# Mutating a nanobody against a DUF86 protein

An aspartate stood out in the binding site, a charged residue on a target helix with leucines from the starting nanobody resting against it. The target was a DUF86 domain-containing protein from Actinomycetes.

Target sequence: MSRTTGEILRESLLHFEMMHRHACGDVADQMVIDAICMRLSAGIEALSRLAPEIRDDLFGEDWPVMWGMRNRIAHGYLLVDAVVVRQTVNVDLPGIEQTIRSALN

Starting nanobody: QWQLVESGGGLVQAGGSLRLSCTASGFTIRSYSMGWYRQTAGNEREWVAFISSGGITAYADSVKGRFTISRDNAKNTVYLQMNSLKPEDTAVYYCATLTLLRYSDPPYWGQGTPVTVSS

Computed backbone of the complex, before any changes:
Amino acid sequence: MSRTTGEILRESLLHFEMMHRHACGDVADQMVIDAICMRLSAGIEALSRLAPEIRDDLFGEDWPVMWGMRNRIAHGYLLVDAVVVRQTVNVDLPGIEQTIRSALN
Amino acid sequence: QWQLVESGGGLVQAGGSLRLSCTASGFTIRSYSMGWYRQTAGNEREWVAFISSGGITAYADSVKGRFTISRDNAKNTVYLQMNSLKPEDTAVYYCATLTLLRYSDPPYWGQGTPVTVSS
């Protein structure tokens, strides 16, 4: 059963919302980092199911960077530390989330 | 090699306006989201504004209604129009693409452009 573009976009936003709720915890705590990374990865994976034309229109050259971050998480790189996680959540992601919200309107 | 050069900062009285520019070389900004960030001494860099390749914008709550980000792809330049400036806006302002590589400590950031808002 295929999902609509809107269903995919809403799924991604729900993961990022849960990610932000986890980020209210102590990011020095590895369990908090793991929960954030799980939601970040799940949100990006949801977006990977967009039709390529739609994904390119929304994200352009940002997409390879987003997918690269998902791959870093999947491969268990030590580079996914508290500094990188905090920067991703607070700095990179808000604009991406707004792009998704605008596409739903 | 990729370079981003910020300009337009200066000293301005509270309530005043400044327009910052960020010109890219070594790549075209057309397909990239661009952002403005700011930093005060002893603190982490703070996100200020975002513009997607398609022109969708977002702002930090502290600047909404006062700051406007725009892009001119033909000039390979991103702008930040800052109105109704407050002393709390005093910082060094930086631009970047939205990549994790752009948030590393130098050399991935330029010198920035300092803005001082006097009361």

Nothing was measured experimentally; all structures and binding effects were computational predictions. Numbering ran sequentially along each chain, without an antibody scheme.

Initially, the binder's CDR3 covered that aspartate, Asp92. CDR1 met target Glu61 and Asp62, while CDR2 and the framework lay along the target from Arg86 to Ser102. Each mutant was built from the best design so far, the incumbent.

## Mutant 1

The mutation evaluated was tyrosine 103 to arginine, and the result was a looser predicted binder than the incumbent. This CDR3 tyrosine had only grazed target Gln87, which did little to explain the loss. The mutant could not be placed reliably on the target and was dropped.

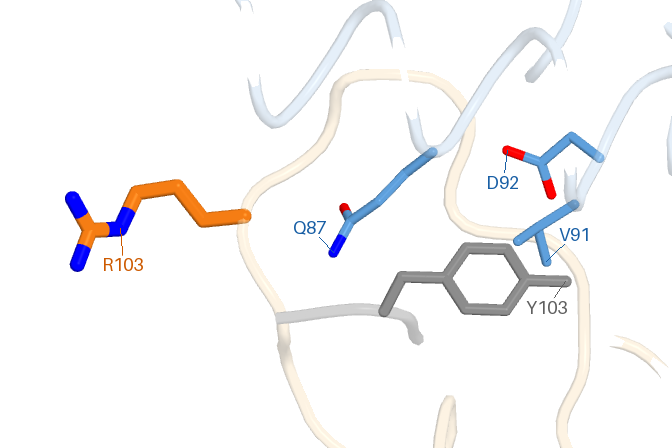
Tyrosine 103 (old side chain, gray) to arginine (new, orange), overlaid on the earlier pose, with target Gln87, Val91 and Asp92 in blue. The close-ups each come from a single predicted structure, whose polar contacts are dashed; a bond that most other predictions lack is treated as absent in the text.

## Mutant 2

Next to the incumbent, the serine 31 to arginine mutant was predicted to bind better. This CDR1 position kept its backbone hydrogen bond with target Glu61, adding salt bridges to Asp56 and Glu61 and packing against Gly60. A long, positive side chain probably suited this acidic patch, and CDR3 also gained hydrophobic contacts. Arg31 was carried forward.

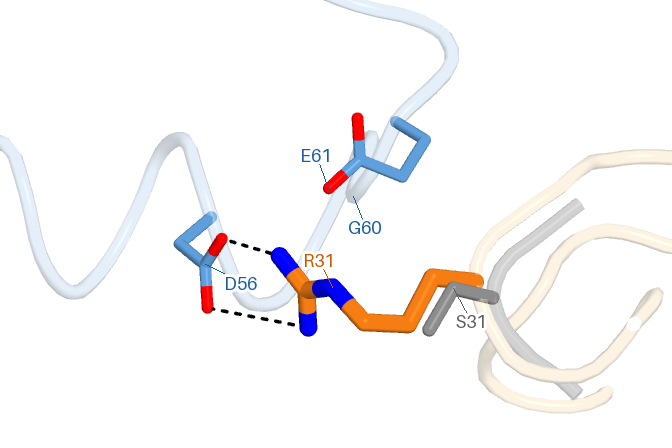
Serine 31 to arginine, with target Asp56, Gly60 and Glu61.

## Mutant 3

For the binder carrying arginine 31 to tryptophan, leucine 100 to lysine and leucine 101 to tryptophan, predicted association was strongly disfavored relative to the incumbent. No dependable pose emerged. Tryptophan could not supply Arg31's salt bridges, and the CDR3 leucines had occupied a hydrophobic surface around target Met69, where charge or bulk might fit poorly. The effects could not be separated, and none of the mutations was kept.

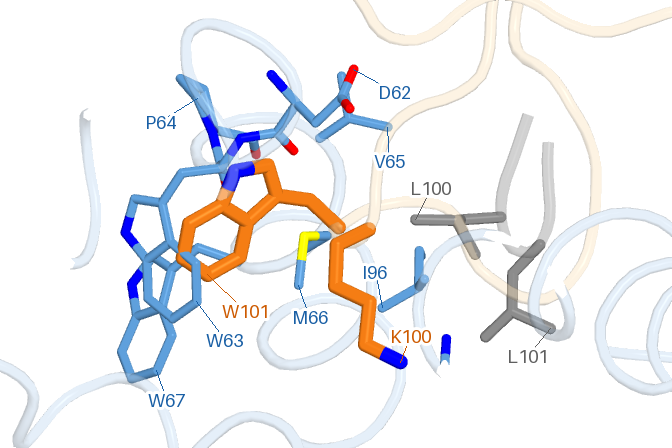
Leucine 100 to lysine and leucine 101 to tryptophan, overlaid on the earlier pose, with target residues including Val65, Met66 and Ile96.

## Mutant 4

Threonine 57 to serine was evaluated, giving a looser predicted binder than the incumbent. The CDR2 threonine had brushed target Gln98, whereas serine made no lasting contact. Neighboring Ile56 lost its packing on target Ser102, so the branched threonine may have helped position the loop. It was retained.

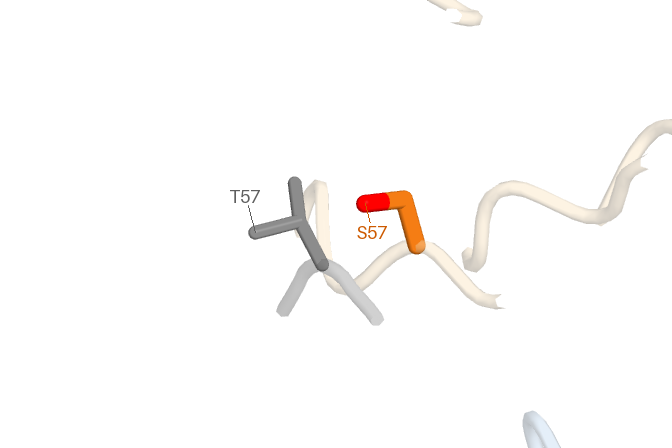
Threonine 57 to serine, with no target residue near enough to draw.

## Mutant 5

Compared with the incumbent, the arginine 31 to asparagine mutant was predicted to bind far worse. Asparagine preserved the backbone hydrogen bond to target Glu61 but gave up the salt bridges with Asp56 and Glu61. This suggested that arginine's charge and reach accounted for its benefit, and Arg31 stayed.

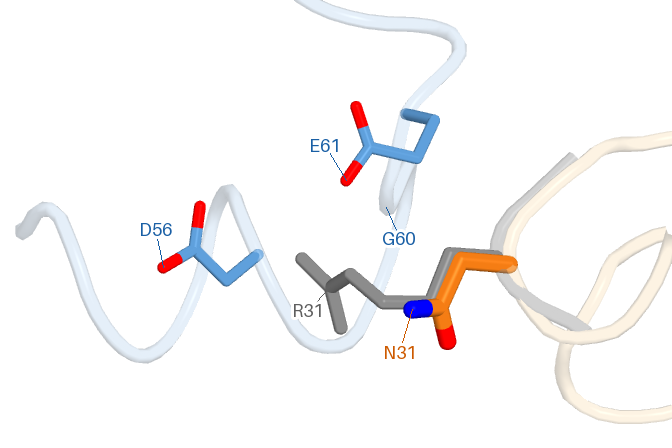
Arginine 31 to asparagine, with target Asp56, Gly60 and Glu61.

## Mutant 6

With phenylalanine 50 to tyrosine, threonine 99 to tyrosine and arginine 102 to glutamate, computed association was heavily disfavored relative to the incumbent. Previously, binder Phe50 had rested on target Gly95, binder Thr99 had hydrogen-bonded to target Asp92, and binder Arg102 had touched target Val65 and Arg72. Larger side chains may have crowded the helix, but the pose was too uncertain to identify a cause. The mutant was discarded.

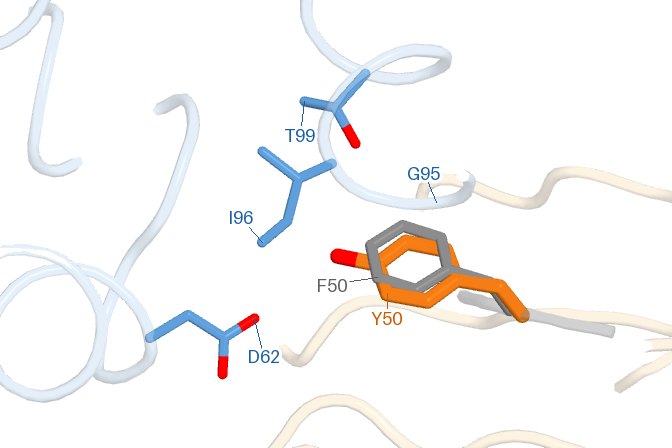
Phenylalanine 50 to tyrosine, with target Asp62, Gly95, Ile96 and Thr99.

## Mutant 7

Leucine 98 to valine produced a binder predicted to be about as tight as the incumbent. The CDR3 leucine had packed against target Asp62, Asp92 and Ile96, while the shorter valine scarcely reached Asp92. That packing appeared dispensable, though Leu98 remained.

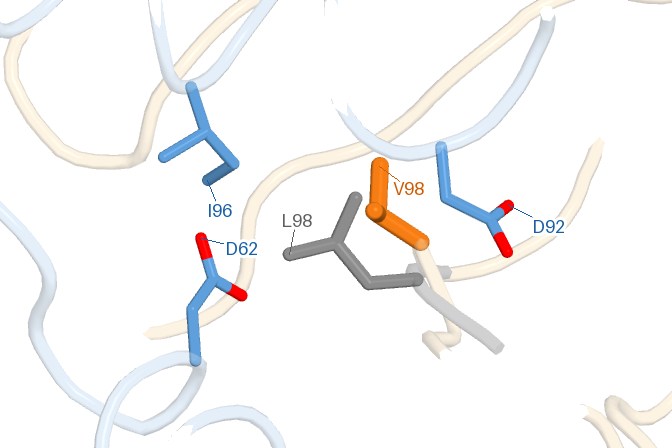
Leucine 98 to valine, with target Asp62, Asp92 and Ile96.

## Mutant 8

Beside the incumbent, the isoleucine 56 to asparagine mutant was expected to bind worse. Isoleucine in CDR2 had lain against target Gln98 and Ser102, but asparagine only skimmed target Thr99 and Ser102. Some CDR3 packing also disappeared. Nonpolar bulk seemed useful even against these polar residues, and Ile56 was kept.

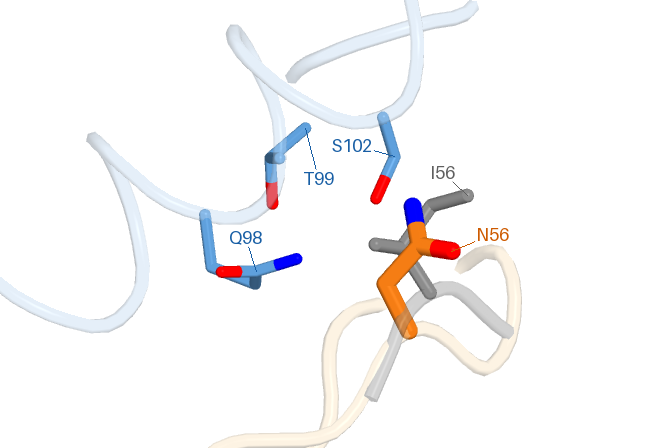
Isoleucine 56 to asparagine, with target Gln98, Thr99 and Ser102.

## Mutant 9

For the binder carrying serine 33 to arginine, leucine 100 to isoleucine and tyrosine 103 to glutamine, modelled association was much less favorable than the incumbent's. Its placement was unresolved. Binder Ser33 had hydrogen-bonded to target Asp62, where arginine may have lacked room. Disturbed CDR3 packing around target Met69 and Val84 was also plausible, and the whole set was dropped.

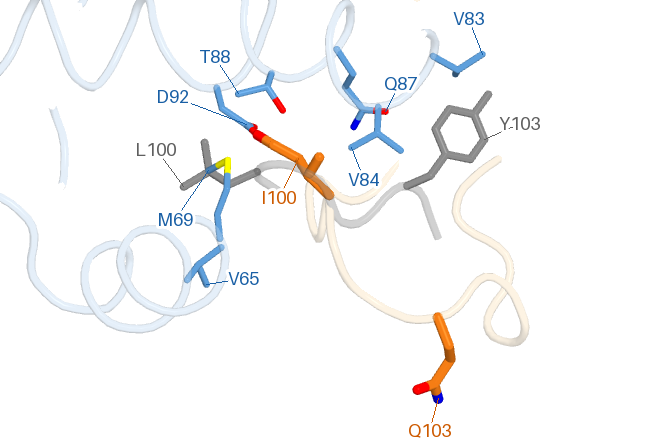
Leucine 100 to isoleucine and tyrosine 103 to glutamine, with target residues including Met69, Val84 and Asp92.

## Mutant 10

Isoleucine 56 to asparagine, threonine 99 to serine and leucine 101 to phenylalanine were evaluated together, yielding a looser predicted binder than the incumbent. Binder Asn56 traded helix packing for a hydrogen bond to the backbone of target Asp57. Binder Ser99 met target Asp92 through a backbone hydrogen bond in place of the side-chain one, and Phe101 reached target Cys37 and Leu40. Asn56 had already been unfavorable alone, so the other mutations could not be judged. None advanced.

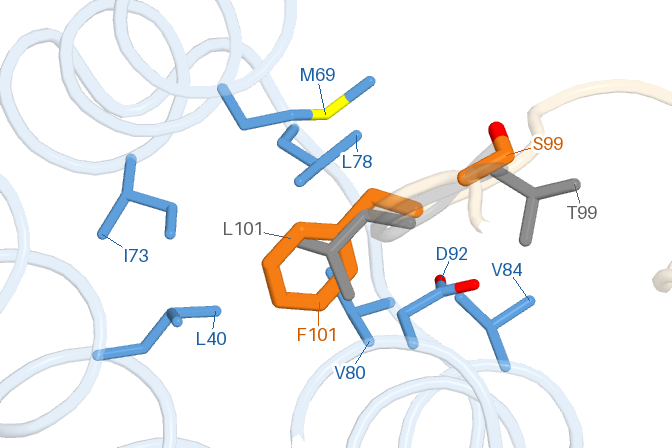
Leucine 101 to phenylalanine and threonine 99 to serine, with target residues including Leu40, Met69 and Asp92.

## Mutant 11

Next to the incumbent, the tyrosine 32 to glycine mutant was predicted to bind worse. The CDR1 ring had leaned on target Glu61, whereas glycine hardly met Asp62. Binder Arg31 lost its bridge to Glu61, and CDR3 lost hydrogen bonds to target Asp92. Glycine may have loosened the loop as well as removing packing, and it was not adopted.

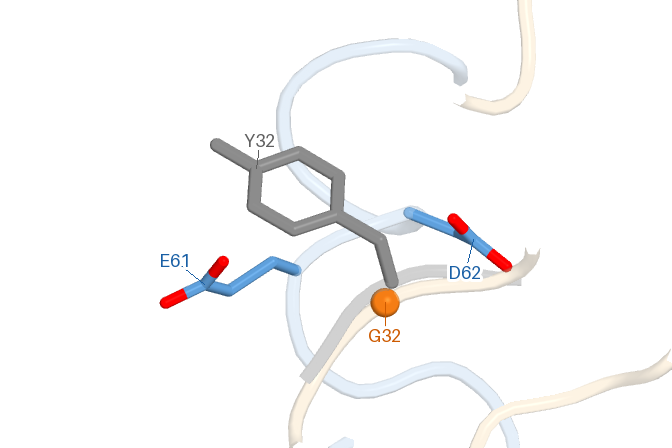
Tyrosine 32 to glycine, with target Glu61 and Asp62.

## Mutant 12

For the binder carrying isoleucine 29 to phenylalanine, predicted association was favored over the incumbent's. Neither residue touched the target consistently, so contacts did not explain the gain. The ring might have supported CDR1 from within. Phe29 joined Arg31 in the incumbent.

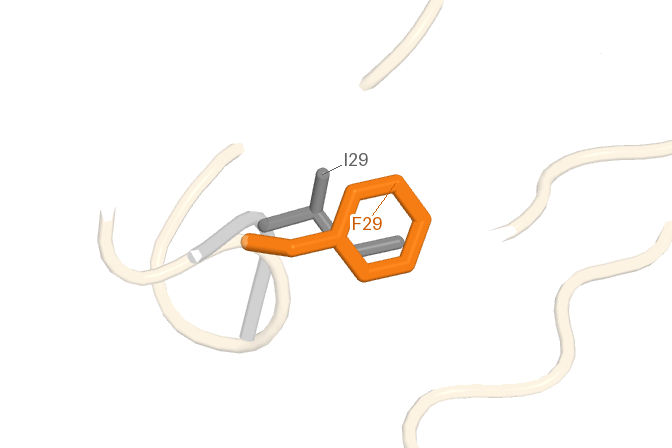
Isoleucine 29 to phenylalanine, with no target residue near enough to draw.

## Mutant 13

The mutation evaluated was serine 53 to arginine, and the result was a far looser predicted binder than the incumbent. The CDR2 serine had lightly touched target Phe59 and Gly60. Arginine packed against both and hydrogen-bonded to the Asp56 backbone, but binder Arg31 lost contact with target Gly60, as did Leu100 with target Ile96. Crowding or repulsion near Arg31 may have outweighed the new contacts. The incumbent stood.

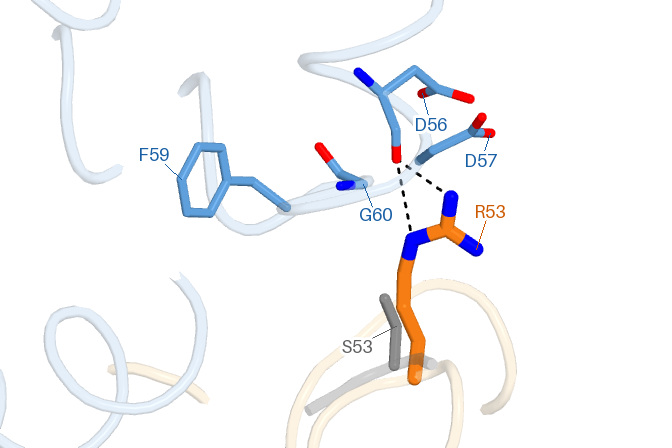
Serine 53 to arginine, with target Asp56, Asp57, Phe59 and Gly60.

## Mutant 14

Against the incumbent, the arginine 102 to glutamate mutant was computed to bind worse. This CDR3 arginine had only marginal contact with target Val65 and Arg72, and glutamate formed no persistent contact despite its complementary charge. Packing losses at binder Arg31 and Leu100 may have contributed. Arg102 stayed.

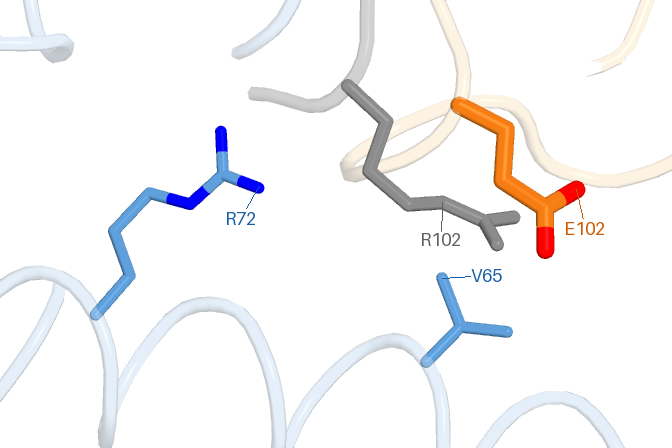
Arginine 102 to glutamate, with target Val65 and Arg72.

## Mutant 15

With tyrosine 32 to arginine, leucine 100 to tyrosine and serine 104 to aspartate, association was predicted to be favored over the incumbent's. Binder Arg32 retained packing on target Glu61 and added a salt bridge to Asp62. Binder Asp104 paired with target Arg72, where serine had made no steady contact.

Binder Tyr100 left the leucine's patch around target Val65, Met66 and Met69 for Gln87, Thr88 and Val91, hydrogen-bonding to Gln87 and keeping the backbone bond to Asp92. Charge matching probably helped, although no mutation was isolated. All were carried forward.

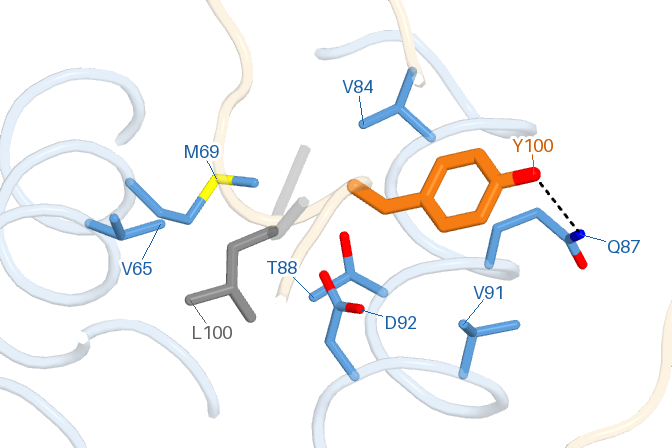
Leucine 100 to tyrosine, with target residues including Met69, Gln87, Thr88, Val91 and Asp92.

## Mutant 16

Threonine 97 to lysine gave a much looser predicted binder than the incumbent. Threonine had just reached target Asp62, but lysine found no stable partner on the target. Binder Thr99 lost its backbone bond to target Asp92, and Tyr100 shifted from target Gln87 toward Val65, Met66 and Met69. The long side chain apparently disturbed CDR3 from its base, and it was rejected.

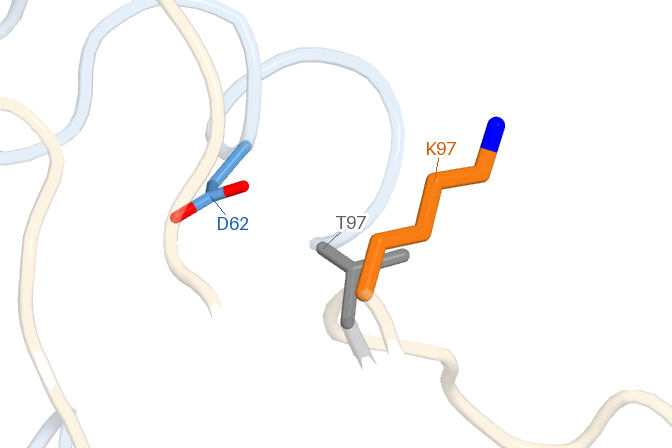
Threonine 97 to lysine, with target Asp62.

## Mutant 17

Next to the incumbent, the serine 53 to valine mutant was predicted to bind better. Valine turned a glancing contact with target Phe59 and Gly60 into packing, although binder Ile56 lost contact with target Thr99. Because arginine had also packed there, valine's advantage probably lay in being compact and uncharged. Val53 was kept.

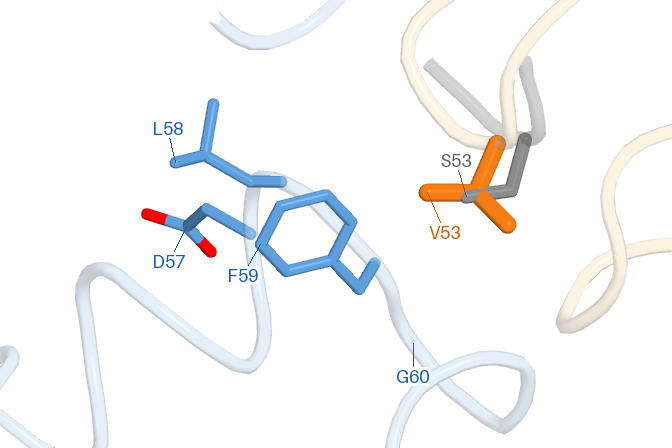
Serine 53 to valine, with target Asp57, Leu58, Phe59 and Gly60.

## Mutant 18

For the binder carrying tyrosine 103 to glycine, predicted association was roughly on par with the incumbent's. The ring's packing on target Met69 and Arg72 disappeared, while binder Leu101 and Arg102 gained backbone hydrogen bonds to Arg72, possibly compensating. Tyr103 remained.

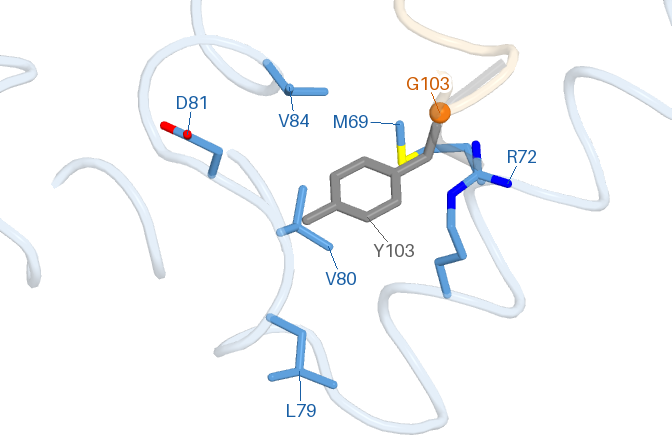
Tyrosine 103 to glycine, with target residues including Met69, Arg72 and Val84.

## The best design and what the target favored

Mutant 17 was best overall, with far better predicted binding than the starting nanobody. It carried Phe29, Arg31, Arg32, Val53, Tyr100 and Asp104.

Final sequence: QWQLVESGGGLVQAGGSLRLSCTASGFTFRRRSMGWYRQTAGNEREWVAFISVGGITAYADSVKGRFTISRDNAKNTVYLQMNSLKPEDTAVYYCATLTYLRYDDPPYWGQGTPVTVSS

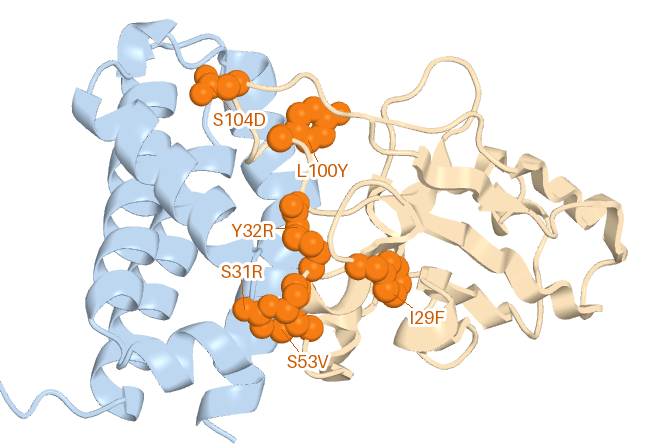
The final complex, with the target pale blue, the binder pale orange and side chains that differ from the start as orange spheres.

The predictions favored a positive CDR1 facing the target's acidic patch. Binder Arg31 paired with target Asp56, Arg32 with target Asp62, and the small Ser33 hydrogen-bonded to that same Asp62. Phenylalanine was preferred at binder position 29 without steady target contact. In CDR2, branched nonpolar residues were favored: valine at 53 against target Phe59 and Gly60, and isoleucine at 56 against target Gln98 and Ser102.

In the favored CDR3, Thr99, Tyr100 and Leu101 hydrogen-bonded to target Asp92, with the tyrosine and leucine covering the nearby helical surface, while Asp104 paired with target Arg72. Arg32, Tyr100 and Asp104 were supported only as a group. Binder Tyr37, Trp47 and Phe50 supplied aromatic packing and Glu44 bridged to target Arg86, though none was tested alone. Binder positions 98 and 103 tolerated smaller residues.

The predictions disfavored removing the binder's charge at 31, reversing it at 102, or introducing glycine at 32, asparagine at 56 or serine at 57. They also argued against long, positive side chains at 53, 97 and 103. Added charge was favored only where it found an opposite charge to pair with.